# Fitting a nanobody to a basic, partly hydrophobic protein surface

How can one binder satisfy a cluster of positive charges and also cover the hydrophobic patch beside it? That is the problem posed by this target, a chromosomal replication initiator DnaA C-terminal domain-containing protein from Bacteroides. Its lysines and arginines need water or polar partners, while the neighboring methionine, leucine and tyrosines offer surface to bury. Every structure and effect on binding described here comes from computation, not experiment.

Target sequence: MNKIIKTVCSHFYMTEGKLKRKTRKREVVLPRQIVMYLAVKHTKLSTDEIGGSLGKSRMTALYSFYKIRDLMKIDKQLEEQVKDMEEELYGR

Starting nanobody: EVQLLESGGGEVQPGGSLRLSCAASGFLVGNYMMSWYRQAPGKQREWVSLILVNGSTDYAESVKGRFTISRDNAKNTLYLQMSSLRAEDTAVYYCARYTPDGDYVEIDSWGQGTLVTVKP

Numbering is sequential along each chain, with no antibody scheme applied. Substitutions are always in the nanobody, and each candidate is compared with the parent, meaning the best design so far.

## 1. Positions 52 and 100

This candidate combines L to V at position 52 with P to G at position 100. L52, in CDR2, rests against target Y66, and P100, in CDR3, against target Y63. The predicted effect is negative, and no reliable binding mode emerges. Both substitutions remove carbon, so poorer coverage of the tyrosines is plausible.

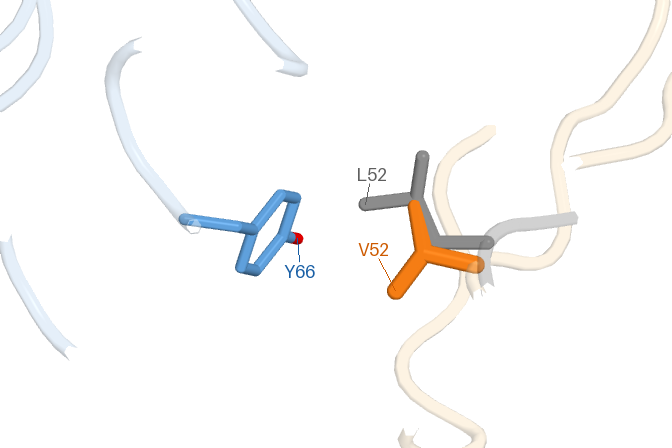
L to V at position 52 near target Y66, with the old side chain gray, the new one orange and target residues blue. The close-ups each come from a single predicted structure, whose polar contacts are dashed; a bond that most other predictions lack is treated as absent in the text.

## 2. Positions 100 and 105

P to F at position 100 accompanies V to T at position 105. Both original CDR3 residues touch target Y63, and V105 also meets target M59 and T60. The pair has a negative predicted effect and leaves the complex uncertain. Either the ring's bulk or the threonine's hydroxyl could be responsible.

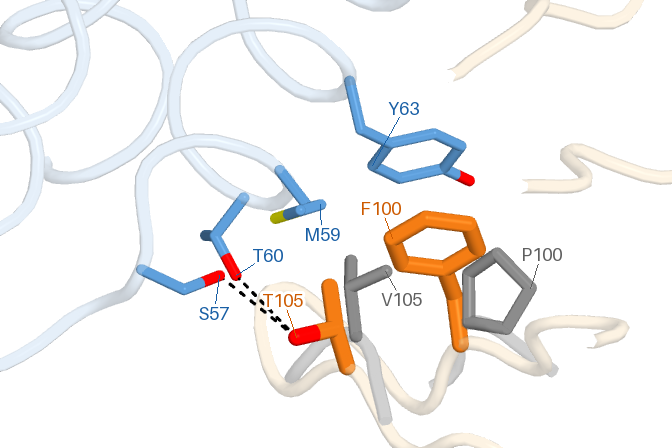
P to F at position 100 and V to T at position 105, with target M59, T60 and Y63.

## 3. Positions 58 and 104

The substitutions are D to H at position 58 and Y to D at position 104. D58, in CDR2, grazes target L62. Y104, in CDR3, lies against target K22, R24 and K56, hydrogen bonding to that last lysine and to the target's T23 backbone.

The predicted effect is neutral, so the parent stays. H58 packs against target L62 and D104 forms a salt bridge with target K56. Losses elsewhere may offset this: binder S56 leaves target Y66, and binder D103 loses its backbone hydrogen bond to target T60.

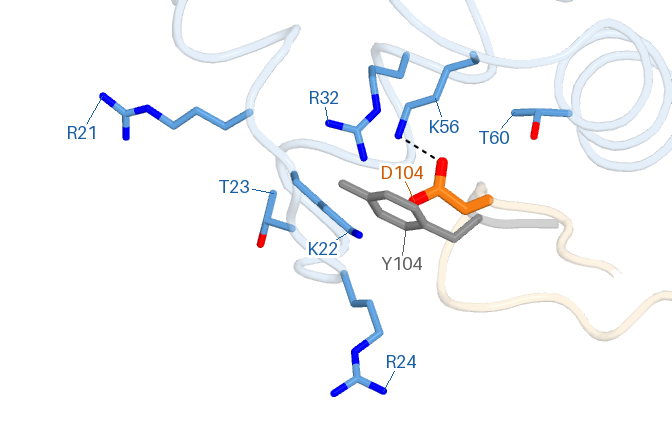
Y to D at position 104, with target K22, T23, R24 and K56.

## 4. Positions 102 and 103

Within CDR3, G to T at position 102 joins D to W at position 103. G102 skims target V29, Q33 and Y63. D103 contacts target V29 and Q33 and pairs with target R32 and K56, besides its backbone bond. The predicted effect is strongly negative, with no dependable pose. Lost charge pairing and crowding are both possible causes.

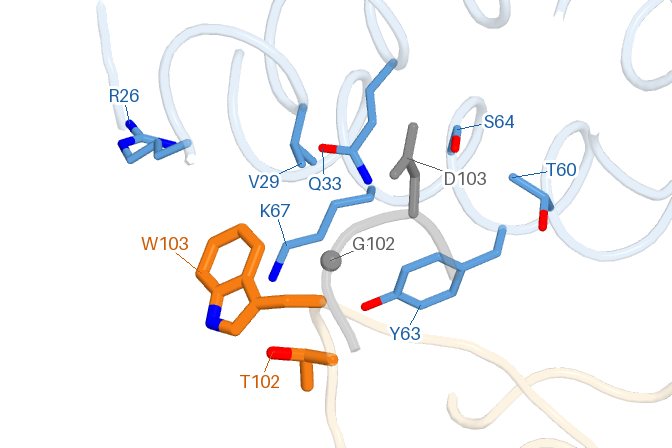
G to T at position 102 and D to W at position 103, overlaid on the parent's pose near target V29, Q33, T60 and Y63.

## 5. Positions 98 and 104

Two CDR3 tyrosines change: Y to L at position 98, which touches target M59, and Y to F at position 104, beside the basic cluster. The predicted effect is negligible, and neither is kept. Both replacements retain their packing partners, suggesting the hydroxyls are dispensable. Binder E106 gains a salt bridge to target R24, while binder V105 loses contact with target Y63.

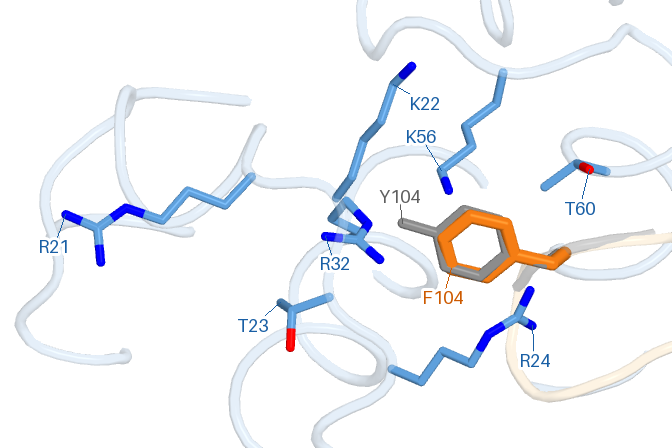
Y to F at position 104, with target K22, R24 and K56.

## 6. Position 50

L to Q at position 50 alters a CDR2 residue seated against target L62. On its own, it has a strongly negative predicted effect. The nanobody cannot be placed with confidence, but burying an amide against leucine would probably be costly.

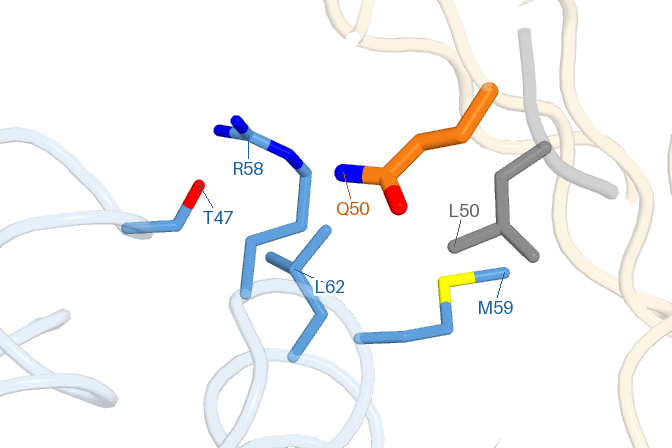
L to Q at position 50, with target M59 and L62.

## 7. Positions 35 and 56

Here S to L at position 35 comes with S to E at position 56. S35, in CDR1, brushes target M59, while S56, in CDR2, sits on target Y66. The predicted effect is sharply negative. Both small residues may occupy tight spaces, though there is no trustworthy pose to check.

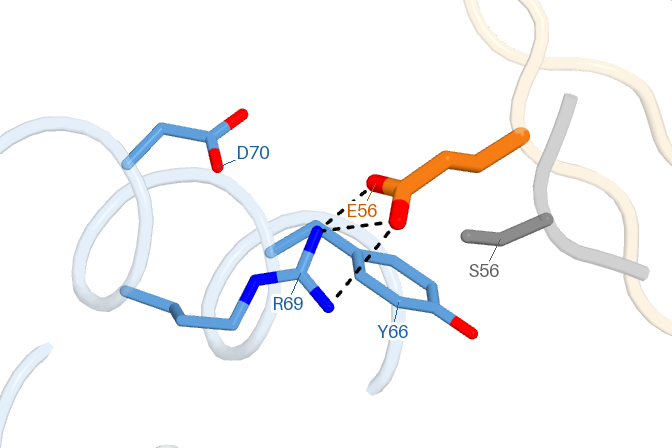
S to E at position 56, with target Y66, R69 and D70.

## 8. Positions 35 and 50

S to D at position 35 and L to F at position 50 change residues facing target M59 and L62, respectively. Together their predicted effect is negative, and the geometry is unresolved. A charge beside methionine or an oversized ring could explain it.

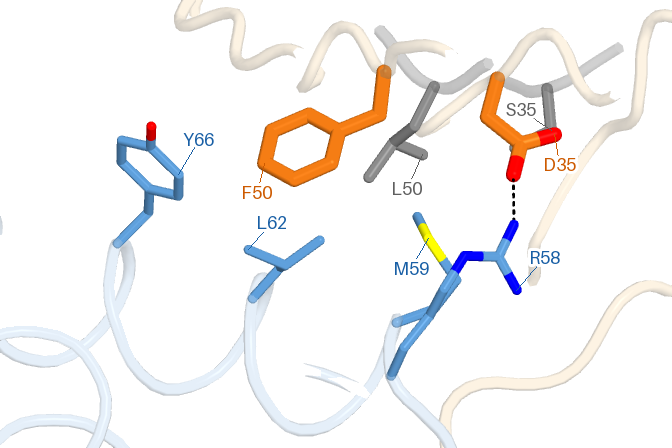
S to D at position 35 and L to F at position 50, with target M59 and L62.

## 9. Position 103

D to E at position 103 lengthens the acid paired with target R32 and K56 by one methylene. The predicted effect is strongly negative, and no convincing complex forms. Since charge is preserved, the carboxylate's exact placement probably matters.

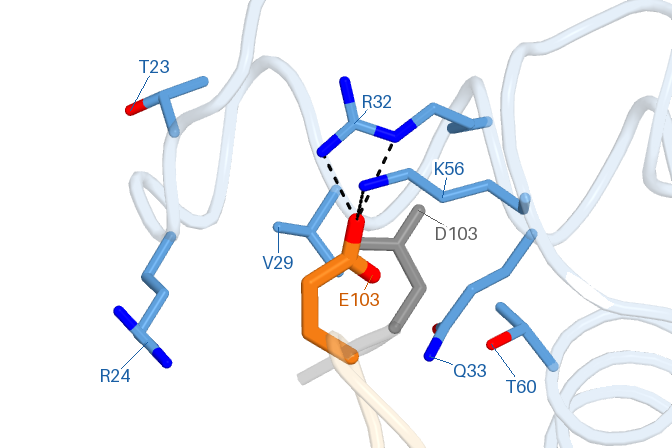
D to E at position 103, with target V29, R32, Q33 and K56.

## 10. Position 58

D to Y at position 58 puts a ring where aspartate only just reaches target L62. This gives a negative predicted effect and no reliable pose. Histidine is accommodated in candidate 3, so tyrosine's greater size may be the difficulty.

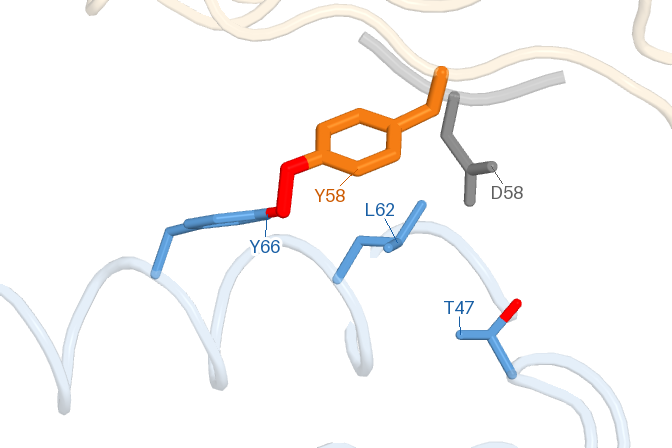
D to Y at position 58, with target L62 and Y66.

## 11. Position 102

G to H at position 102 adds a side chain where CDR3 passes target V29, Q33 and Y63. The predicted effect comes out negative, with the contacts undetermined. Glycine may provide clearance or permit a backbone turn that other residues resist.

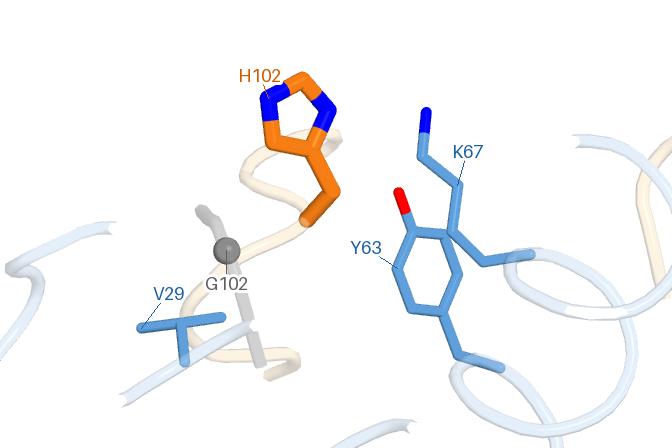
G to H at position 102, with target V29, Y63 and K67.

## 12. Positions 58 and 105

D to Y at position 58, near target L62, is now paired with V to T at position 105, which touches target M59, T60 and Y63. A strongly negative predicted effect follows, without a credible pose. This is a larger setback than candidate 10, suggesting that polarity at position 105 carries its own cost.

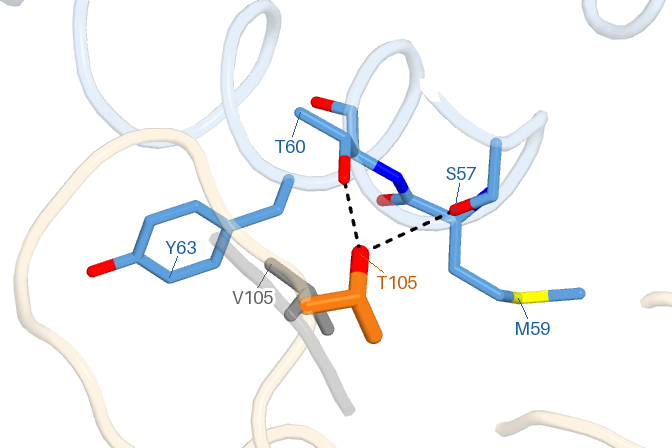
V to T at position 105, with target M59, T60 and Y63.

## 13. Positions 58 and 104

This candidate carries D to E at position 58, at the edge of target L62, and Y to D at position 104, where the ring lies along target K22, R24 and K56. The predicted effect is positive, and both substitutions pass into the new parent.

E58 packs against target L62 and hydrogen bonds to target Y66, while D104 forms a salt bridge with target K56. Target T60 loses its backbone bond from binder D103 and its packing with binder V105. Only position 58 distinguishes this from candidate 3, so glutamate's reach to the tyrosine likely helps. The contribution of D104 alone is unknown.

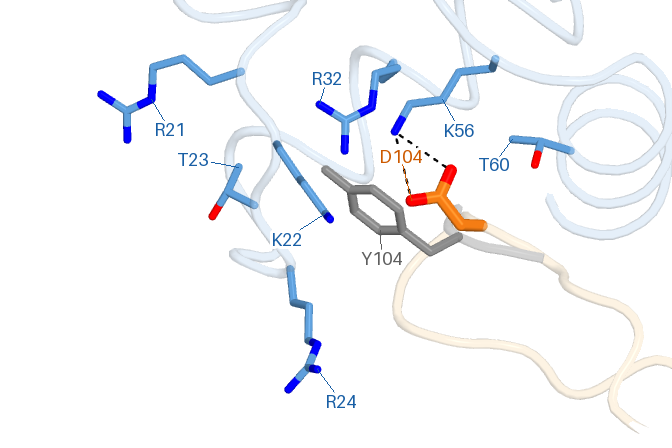
Y to D at position 104, with target K22, R24, R32 and K56.

## 14. Position 105

V to W at position 105 replaces a valine that now contacts target M59 and Y63 and makes a backbone hydrogen bond to target T60. The predicted effect is heavily negative. No firm pose is available, but the indole is probably too large.

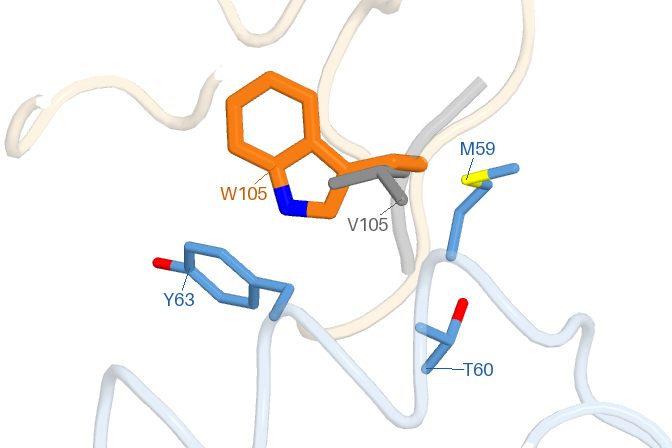
V to W at position 105, with target M59, T60 and Y63.

## 15. Position 102

Next is G to K at position 102, where glycine lightly touches target R24 and Y63. Its predicted effect is strongly negative, leaving the binding mode unclear. Lysine may add charge repulsion to the cost of losing glycine.

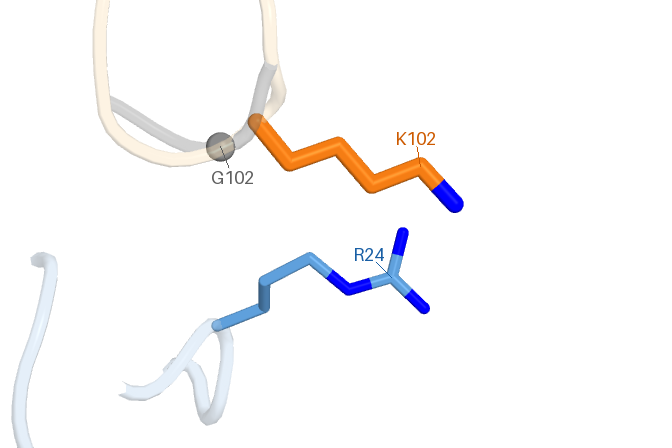
G to K at position 102, with target R24.

## 16. Positions 56 and 102

S to V at position 56, against target Y66, accompanies G to K at position 102, near target R24. Again the predicted effect is strongly negative. V56 keeps the tyrosine contact and K102 meets target R24, but binder M33 leaves target Y63. Hydrogen bonds from binder N54 and E58 to target D70 and Y66, respectively, also disappear. Given candidate 15, lysine is the likelier cause.

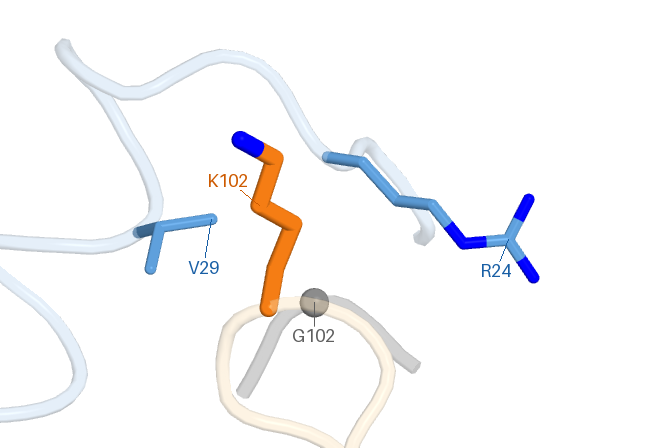
G to K at position 102, with target R24 and V29.

## 17. Position 100

P to I at position 100 exchanges the proline resting on target Y63. The predicted effect is strongly positive, and this becomes the parent. I100 keeps the tyrosine contact, binder D103 and V105 both pack against target T60, and D103 recovers its backbone hydrogen bond there.

Removing proline's constraint while keeping an aliphatic side chain may let CDR3 settle better. Glycine and phenylalanine lack that combination, although neither is tested alone.

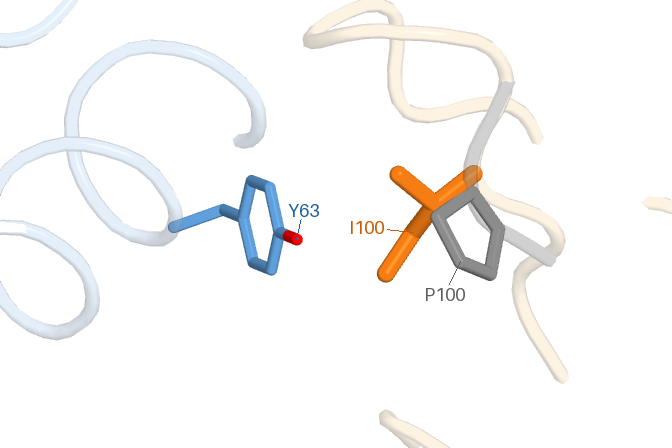
P to I at position 100, with target Y63.

## 18. Positions 33 and 103

M to L at position 33 joins D to L at position 103. M33, in CDR1, covers target M59 and Y63, while D103 pairs with target R32 and touches target V29, Q33 and T60. The predicted effect is severely negative, with no settled pose. Losing the carboxylate could suffice, but position 33 may contribute.

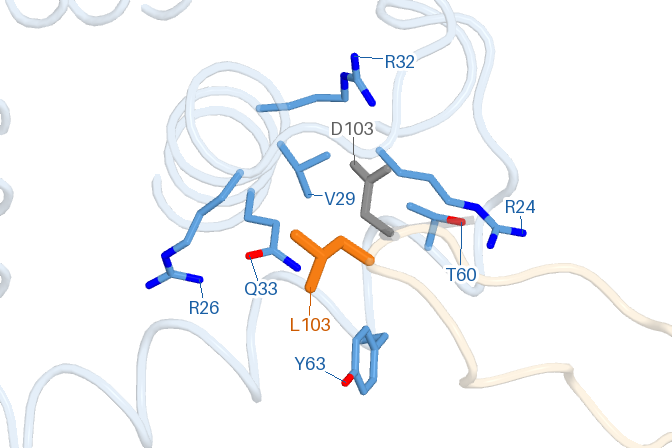
D to L at position 103, with target V29, R32, Q33 and T60.

## 19. Positions 50 and 102

L to Y at position 50 comes with G to E at position 102. L50 contacts target M59 and L62, and G102 skirts target R24, V29 and Y63. The pair has a strongly negative predicted effect and cannot be positioned reliably. Crowding at either site is plausible.

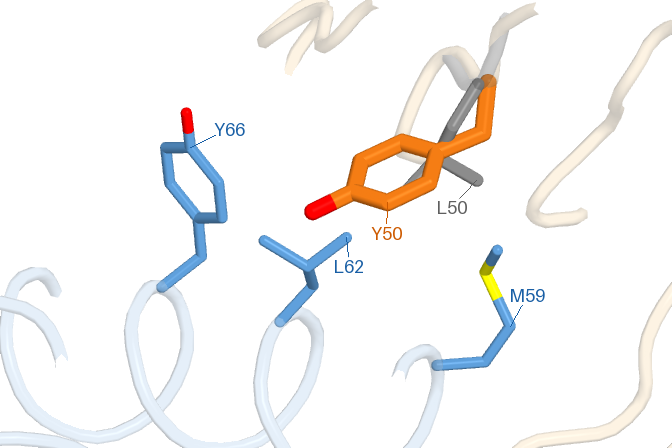
L to Y at position 50, overlaid on the parent's pose near target M59, L62 and Y66.

## What this target wants

Candidate 17 is the best design overall, carrying E58, I100 and D104. Its interface is confidently modelled, and its predicted binding is far better than that of the start.

Final sequence: EVQLLESGGGEVQPGGSLRLSCAASGFLVGNYMMSWYRQAPGKQREWVSLILVNGSTEYAESVKGRFTISRDNAKNTLYLQMSSLRAEDTAVYYCARYTIDGDDVEIDSWGQGTLVTVKP

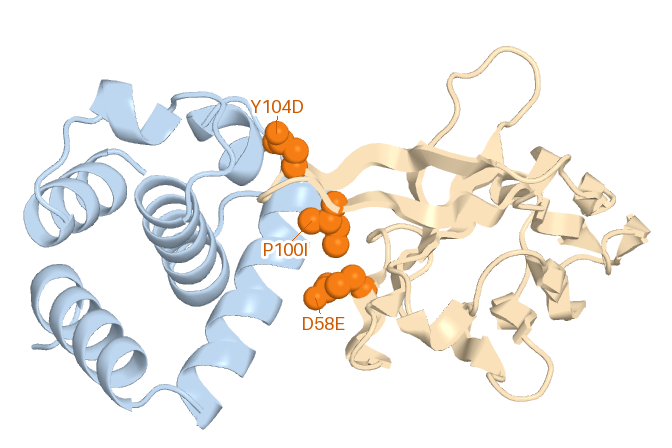
The final complex, with the target pale blue, the binder pale orange and side chains that differ from the start as orange spheres.

At the basic cluster, the predictions favor well-placed CDR3 acids: D101 for target R24, D103 for target R32, and D104 for target K22 and K56. Position 103 appears to need aspartate specifically, whereas position 104 also accommodates aromatic rings.

Over target M59, L62 and Y63, they favor medium-sized hydrophobic residues at binder M33, L50, I100 and V105, supported by Y98 and framework W47. Binder L52, S56 and E58 surround target Y66, and binder N54 hydrogen bonds to target D70.

The predictions also favor keeping glycine at position 102, and avoiding tyrosine at position 58 and polar or bulky replacements at positions 50 and 105.